Interviewer: The starting design is a 64-residue minibinder: QNVDGYSPATKDRMIMGLARSVLNADSYEEAKAYYDILDYYFGEEDKEIIEIASLLVEEHKENQ

Its target is the Phage-Barnase-EndoU-ColicinE5/D-RelE like nuclease 3 domain-containing protein from Arcobacteraceae: MTLEEFIDFSLKSNTITEIFELRIKEEACKAIKKHTKLNICEYKFIIQEEYIRHVKNKHEEDLYYLSKIPEILNSFSSVEKSLTRNTQTGQTDVSLVFRKEFNDGIVRMVALRVIKTKILSLKTLFRQ

A model of the two together, with the target as the first chain:
């Protein structure tokens, strides 16, 4: 299944919880380590259907950029680490914030780093 | 050194500030120092942040 097919299925479904895995390229994980000191080279990047639908619900005009996630992940313009508290659940998250410059703006992608399972999980994506 | 007199909002800012200092530390020793302060003052109040901070300290140790 391609990423584009996964996105399309996720937007048409309200009841299925599937995941899509992306490989983090070696050059990208080295750049992330250099800029943030976080070693994520053994990590998988995952996209859950519910977060595809979250982007639709919050940022519908930016849905096009979901198909650009591999480019944002593997050839970002900048990356930084963040620690935030979710005001709704009280949960604290360690995140990576990616930015990629495109012709029509800068896209921000936020991914949760889960140390115990070695995953980066998509949280949100939108044009700044 | 009594933090019980601070508001919940002030305590949360102190907790998150210390946790961010652990995340952004440049060495294991620096991360551990901030962690020890966080644990001493807030270890019973916010067990989730202590767990996260302890994993961050271990990461700093492994990177040395």
């Amino acid at each position: 299944m391609t990423l584009e097919e996964f996105i399309d299925f996720s937007l048409k479904s309200n009841t299925i919880t599937e995941i899509f895995e992306l490989r983090i390229k070696e050059e990208a994980c080295k750049a992330i380590k250099k800029h943030t000191k976080l070693n994520i080279c053994e990590y998988k990047f995952i996209i859950q259907e519910e977060y595809i639908r979250h982007v639709k619900n919050k940022h519908e005009e930016d849905l096009y950029y979901l198909s650009k996630i591999p480019e944002i992940l593997n050839s970002f313009s900048s990356v930084e680490k963040s620690l935030t508290r979710n005001t709704q659940t009280g949960q604290t998250d360690v995140s990576l914030v990616f930015r990629k410059e495109f012709n029509d703006g800068i896209v921000r992608m936020v991914a949760l780093r889960v140390i115990k399972t070695k995953i980066l999980s998509l949280k949100t994506l939108f044009r700044q | 050194q009594n933090v019980d007199g601070y508001s919940p909002a002030t305590k949360d800012r102190m907790i998150m500030g210390l946790a961010r200092s652990v995340l952004n530390a440049d060495s294991y020793e620096e991360a551990k120092a901030y962690y020890d302060i966080l644990d001493y003052y807030f270890g019973e109040e916010d067990k989730e942040i202590i767990e996260i901070a302890s994993l961050l300290v271990e990461e700093h140790k492994e990177n040395q």

How does the binder sit?

Designer: All structures and binding effects here are computed, not measured. From binder helix 1, Met16, Arg20 and Leu23 lie along the target strand spanning Lys81 to Arg85. From helix 3, Glu48, Ile49 and Ile52 meet target Thr92. Binder Asp12 and Asp46 form salt bridges with target Arg85, Glu51 with target Lys116, and Glu59 with target Arg113.

Interviewer: Does the first replacement, L23I, improve binding?

Designer: No, it is a predicted regression. Leucine rests against target Lys81, Ser82 and Leu83, while the isoleucine variant has no reliable placement. Branching nearer the backbone may fit poorly here.

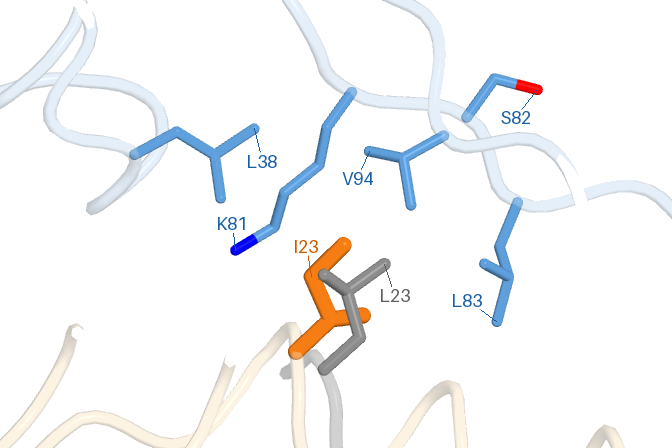
L23I near target Lys81, Ser82 and Leu83, with the old side chain gray, the new one orange and target residues blue. Dashes in these pictures mark polar contacts in a single prediction; only those that persist from model to model count as bonds in the text.

Interviewer: Can M16E out-bind the starting design?

Designer: No, it is predicted to fall short. Methionine covers target Leu83, Thr84, Arg85 and Thr92. The variant's pose is uncertain, but burying a charge there is probably costly.

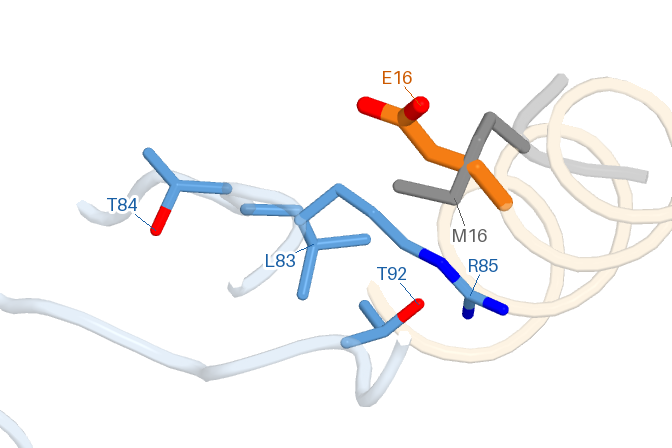
M16E beside target Leu83, Thr84, Arg85 and Thr92.

Interviewer: Is E59L harmful or helpful?

Designer: Harmful, by prediction. No dependable pose emerges, but leucine cannot make glutamate's salt bridge to target Arg113, which may explain the loss.

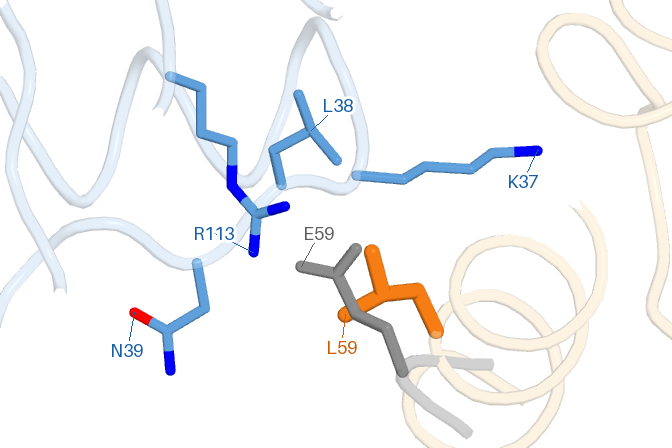
E59L near target Lys37, Leu38, Asn39 and Arg113.

Interviewer: Does M16D bind less or more avidly?

Designer: Less avidly, as modelled, with no clear placement. Aspartate is charged and short, so it presumably cannot reproduce methionine's packing across the target strand.

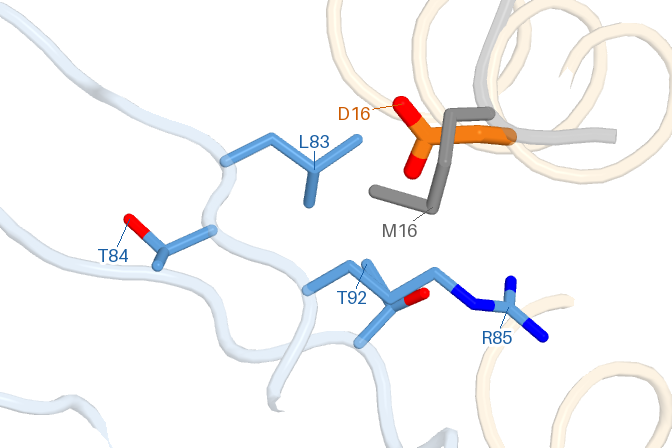
M16D beside target Leu83, Thr84, Arg85 and Thr92.

Interviewer: Is I15V, in helix 1, an improvement?

Designer: No, predicted binding is about the same. Either side chain only grazes target Arg85, so trimming it probably costs little. Binder Glu48 gains a hydrogen bond to target Thr92, but the replacement is not kept.

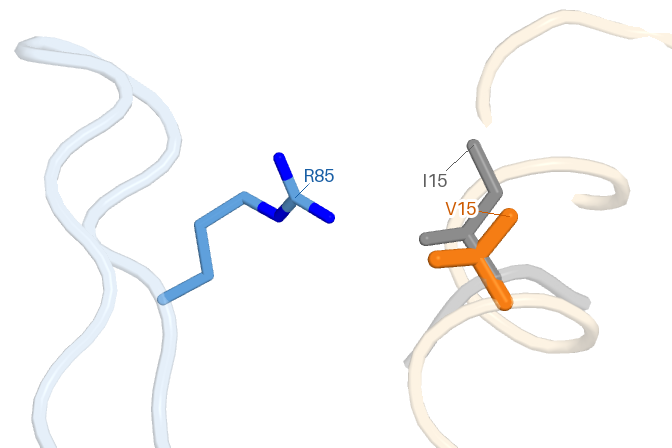
I15V near target Arg85.

Interviewer: Can I15F out-bind the starting design?

Designer: No, it falls short in the prediction. Isoleucine hardly reaches target Arg85, and the variant cannot be placed with confidence. The ring may crowd its neighbours.

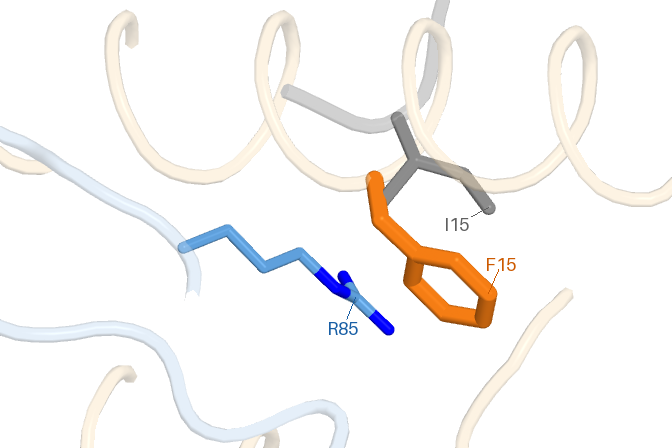
I15F near target Arg85.

Interviewer: Is D12F, also in helix 1, harmful or helpful?

Designer: Neither, the prediction suggests. The salt bridge to target Arg85 gives way to packing against that residue and target Thr87. Binder Glu48 picks up a bridge to the same arginine, perhaps compensating. The starting design stays.

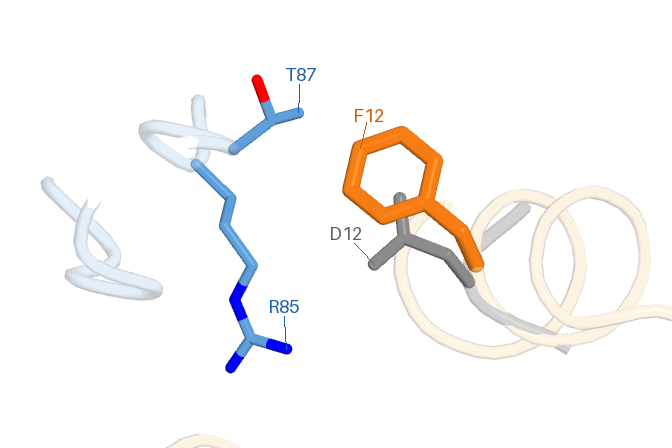
D12F beside target Arg85 and Thr87.

Interviewer: Does A19G, in the same helix, bind less or more avidly?

Designer: More avidly, as computed, making it the best design so far. Both residues merely brush target Leu83. However, binder Leu23 and Leu56 now reach target Val94, and binder Asp12 adds packing against target Arg85. Removing a methyl group may let the helices settle closer.

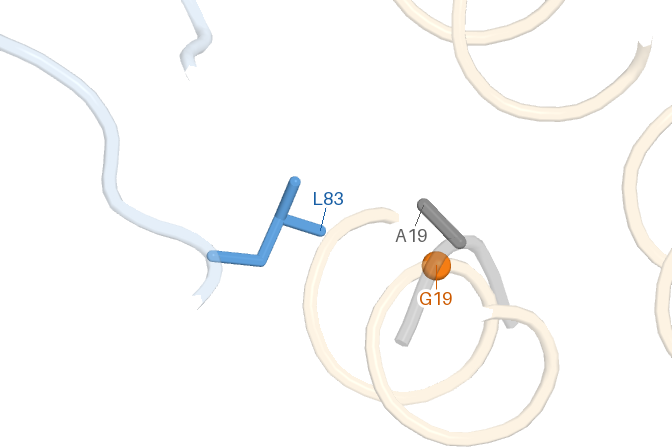
A19G near target Leu83.

Interviewer: Do I52F and E59K together, in helix 3, improve on that?

Designer: No, they bring a large predicted regression and no trustworthy pose. Phenylalanine may be too bulky where isoleucine meets target Thr92, and lysine could repel target Arg113, glutamate's partner. This round cannot separate the two effects.

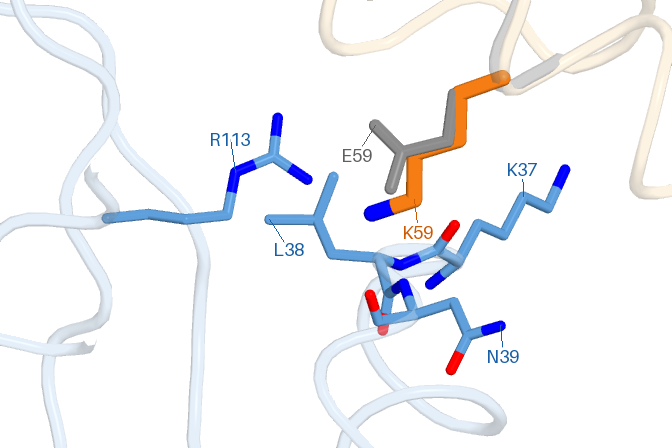
E59K laid onto the earlier design's pose, near target Lys37, Leu38, Asn39 and Arg113.

Interviewer: Can Q1N with E48N out-bind the best design so far?

Designer: Yes, it is predicted to, and both carry forward. The binder's first residue makes no lasting contact either way. In helix 3, Asn48 keeps glutamate's hydrogen bond to the backbone of target Thr92 and adds one to target Gln91, although binder positions 48 and 52 stop packing against that threonine. The shorter amide may suit this polar spot, but neither replacement is tested alone.

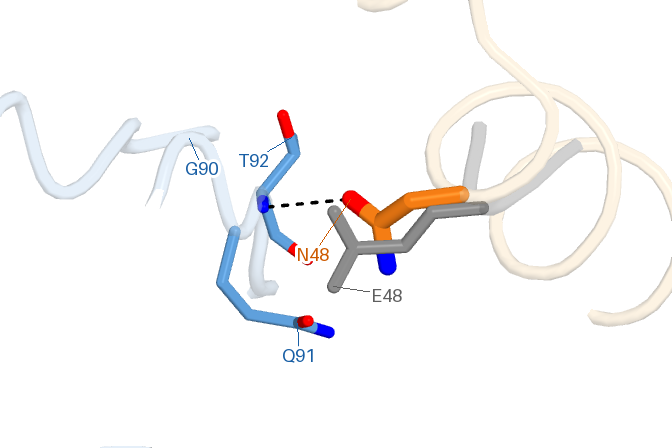
E48N beside target Gly90, Gln91 and Thr92.

Interviewer: Is N24H, in helix 1, harmful or helpful?

Designer: Neither, as modelled, so it is left out. Histidine leans on target Lys81, which asparagine only skims, but binder Glu51 loses its salt bridge to target Lys116. The changes may cancel.

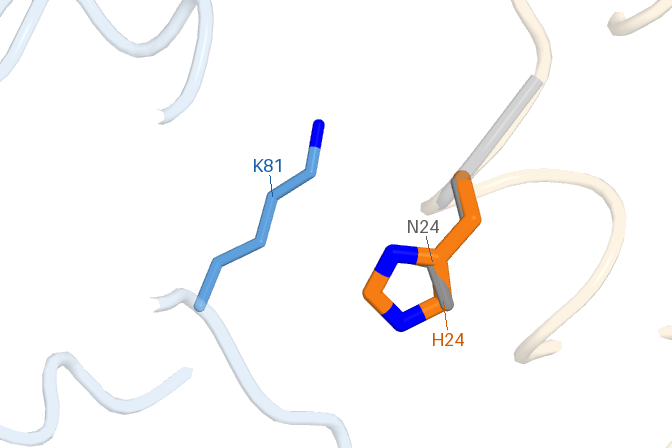
N24H beside target Lys81.

Interviewer: Does D12Q bind less or more avidly?

Designer: About equally avidly, by prediction, so aspartate stays. Its packing and salt bridge with target Arg85 become a hydrogen bond. Together with D12F, this suggests the charge here is dispensable.

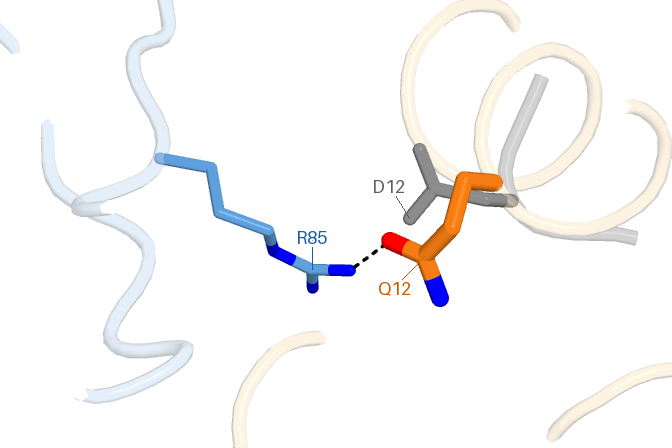
D12Q beside target Arg85.

Interviewer: Is G19L with R20F, in helix 1, an improvement?

Designer: No, predicted binding is far worse, and the pose is unresolved. Leucine adds bulk where glycine sits near target Leu83, while phenylalanine's side chain cannot replace arginine's hydrogen bond to that residue's backbone. Either could be responsible.

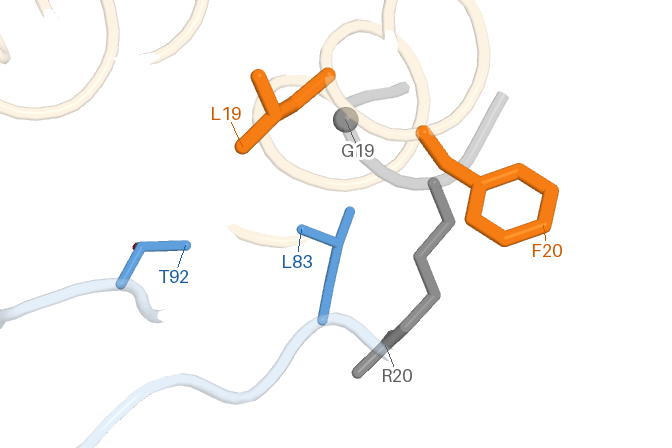
G19L and R20F near target Leu83 and Thr92.

Interviewer: Can A25V with E59R out-bind the best design so far?

Designer: No, it is expected to fall far short, with no reliable placement. Binder Ala25, in a loop, scarcely meets target Lys37, whereas binder Glu59 pairs with target Arg113. Charge reversal is a plausible cause, though valine may contribute.

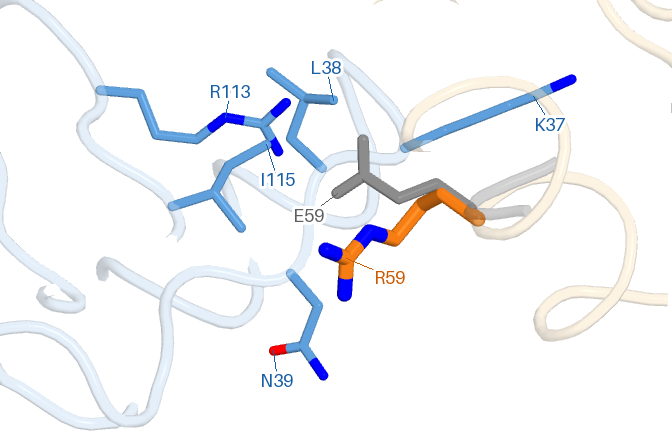
E59R laid onto the earlier design's pose, near target Lys37, Arg113 and Ile115.

Interviewer: Is N48L with E59P harmful or helpful?

Designer: Very harmful, the prediction says, and the pose is uncertain. Leucine lacks asparagine's amide for hydrogen bonding to target Gln91 and Thr92. Proline cannot bridge to target Arg113 and may distort binder helix 3. Their separate costs are unknown.

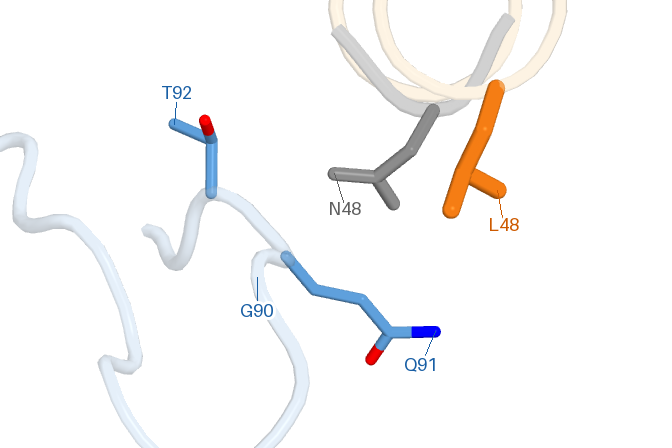
N48L beside target Gly90, Gln91 and Thr92.

Interviewer: Does L23I, now on the best design so far, bind less or more avidly?

Designer: Much less avidly, as computed. Isoleucine retains leucine's backbone hydrogen bond to target Lys81 and its packing partners. Elsewhere, binder Asn63 gains packing against target Lys37, but binder Glu51 loses its bridge to target Lys116 and binder Leu55 leaves target Ile115. The altered branching may shift how the whole binder sits.

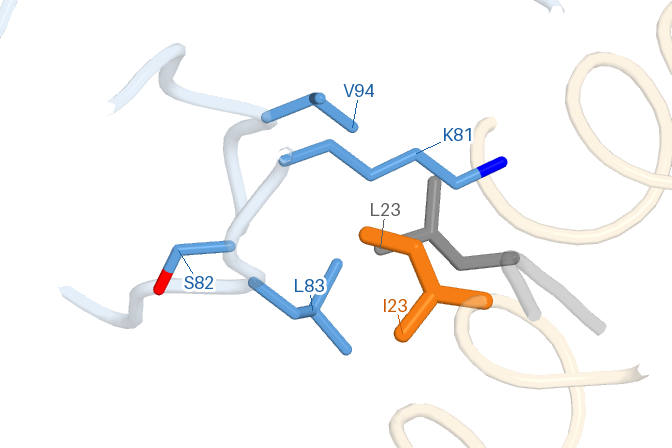
L23I beside target Lys81, Ser82, Leu83 and Val94.

Interviewer: Does I49T, in helix 3, improve binding?

Designer: Yes, it is a large predicted improvement, and it carries forward. Threonine keeps isoleucine's packing against target Thr92 and adds hydrogen bonds to target Arg85 and Thr92. Its hydroxyl probably satisfies polar groups that isoleucine cannot. Binder Glu51 adds packing against target Lys116, and binder Glu59 reaches target Leu38 and Asn39, although the contacts with target Val94 disappear.

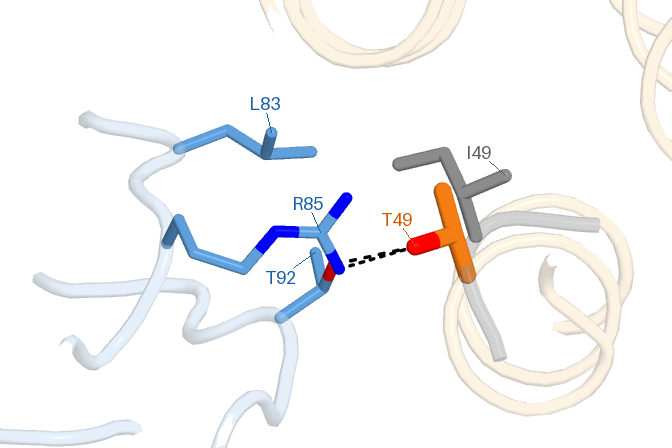
I49T beside target Leu83, Arg85 and Thr92.

Interviewer: Can I15L out-bind that design?

Designer: No, it falls far short in the prediction. Leucine, like isoleucine, only grazes target Arg85, but binder Thr49 loses its hydrogen bond to that arginine. Binder Glu51 also loses packing against target Lys116, while binder Leu56 regains target Val94. Side-chain shape here may matter by positioning the neighbours.

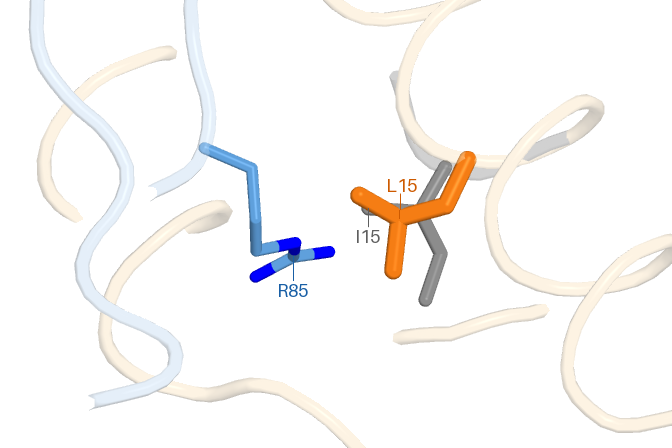
I15L near target Arg85.

Interviewer: Is M16E harmful or helpful on the best design so far?

Designer: Harmful, as modelled. Glutamate still lies against target Arg85 and hydrogen bonds to its backbone, and binder Ile15 now packs there too. But methionine's contacts with target Leu83, Thr84 and Thr92 vanish, and that broader coverage appears to matter more.

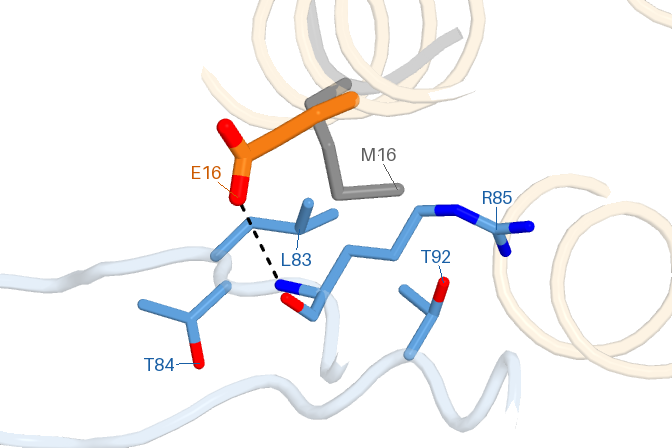
M16E beside target Leu83, Thr84, Arg85 and Thr92.

Interviewer: Which design is best overall?

Designer: The one carrying Q1N, A19G, E48N and I49T. It has a confidently modelled interface and is predicted to bind far better than the start: NNVDGYSPATKDRMIMGLGRSVLNADSYEEAKAYYDILDYYFGEEDKNTIEIASLLVEEHKENQ

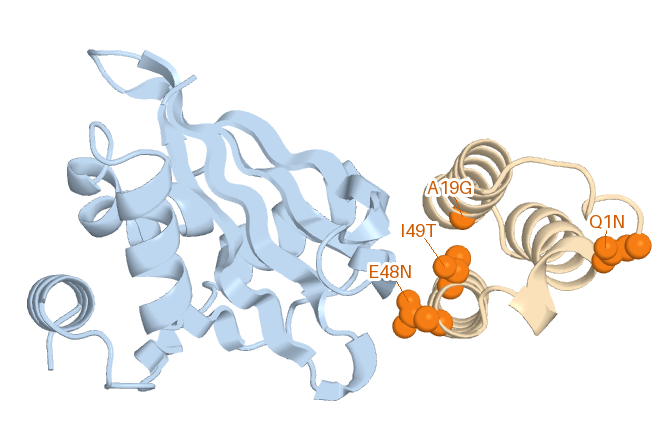
The final complex, with the target pale blue, the binder pale orange and side chains that differ from the start as orange spheres.

Interviewer: What does this target want from a binder?

Designer: The predictions favor nonpolar packing flanked by polar partners. On binder helix 1, that means flexible Met16 and Leu23 against the strand around target Leu83, Arg20 bonding to its backbone, and a tiny residue at position 19. On helix 3, they favor short hydrogen-bonding side chains near target Arg85, Gln91 and Thr92: clearly binder Thr49, and probably Asn48. Binder Leu55 covers target Ile115.

Binder acids match the target's positive charges: Asp26 with target Lys37, Asp46 with target Arg85, Glu51 with target Lys116, and Glu59 with target Arg113. Binder position 12 is more tolerant.

In the binder, the predictions argue against acids at 16, isoleucine at 23, and leucine or phenylalanine at 15. Every variant lacking Glu59 also fares worse. Large hydrophobic replacements at 19, 20 and 52 look risky, though that evidence comes only from paired changes.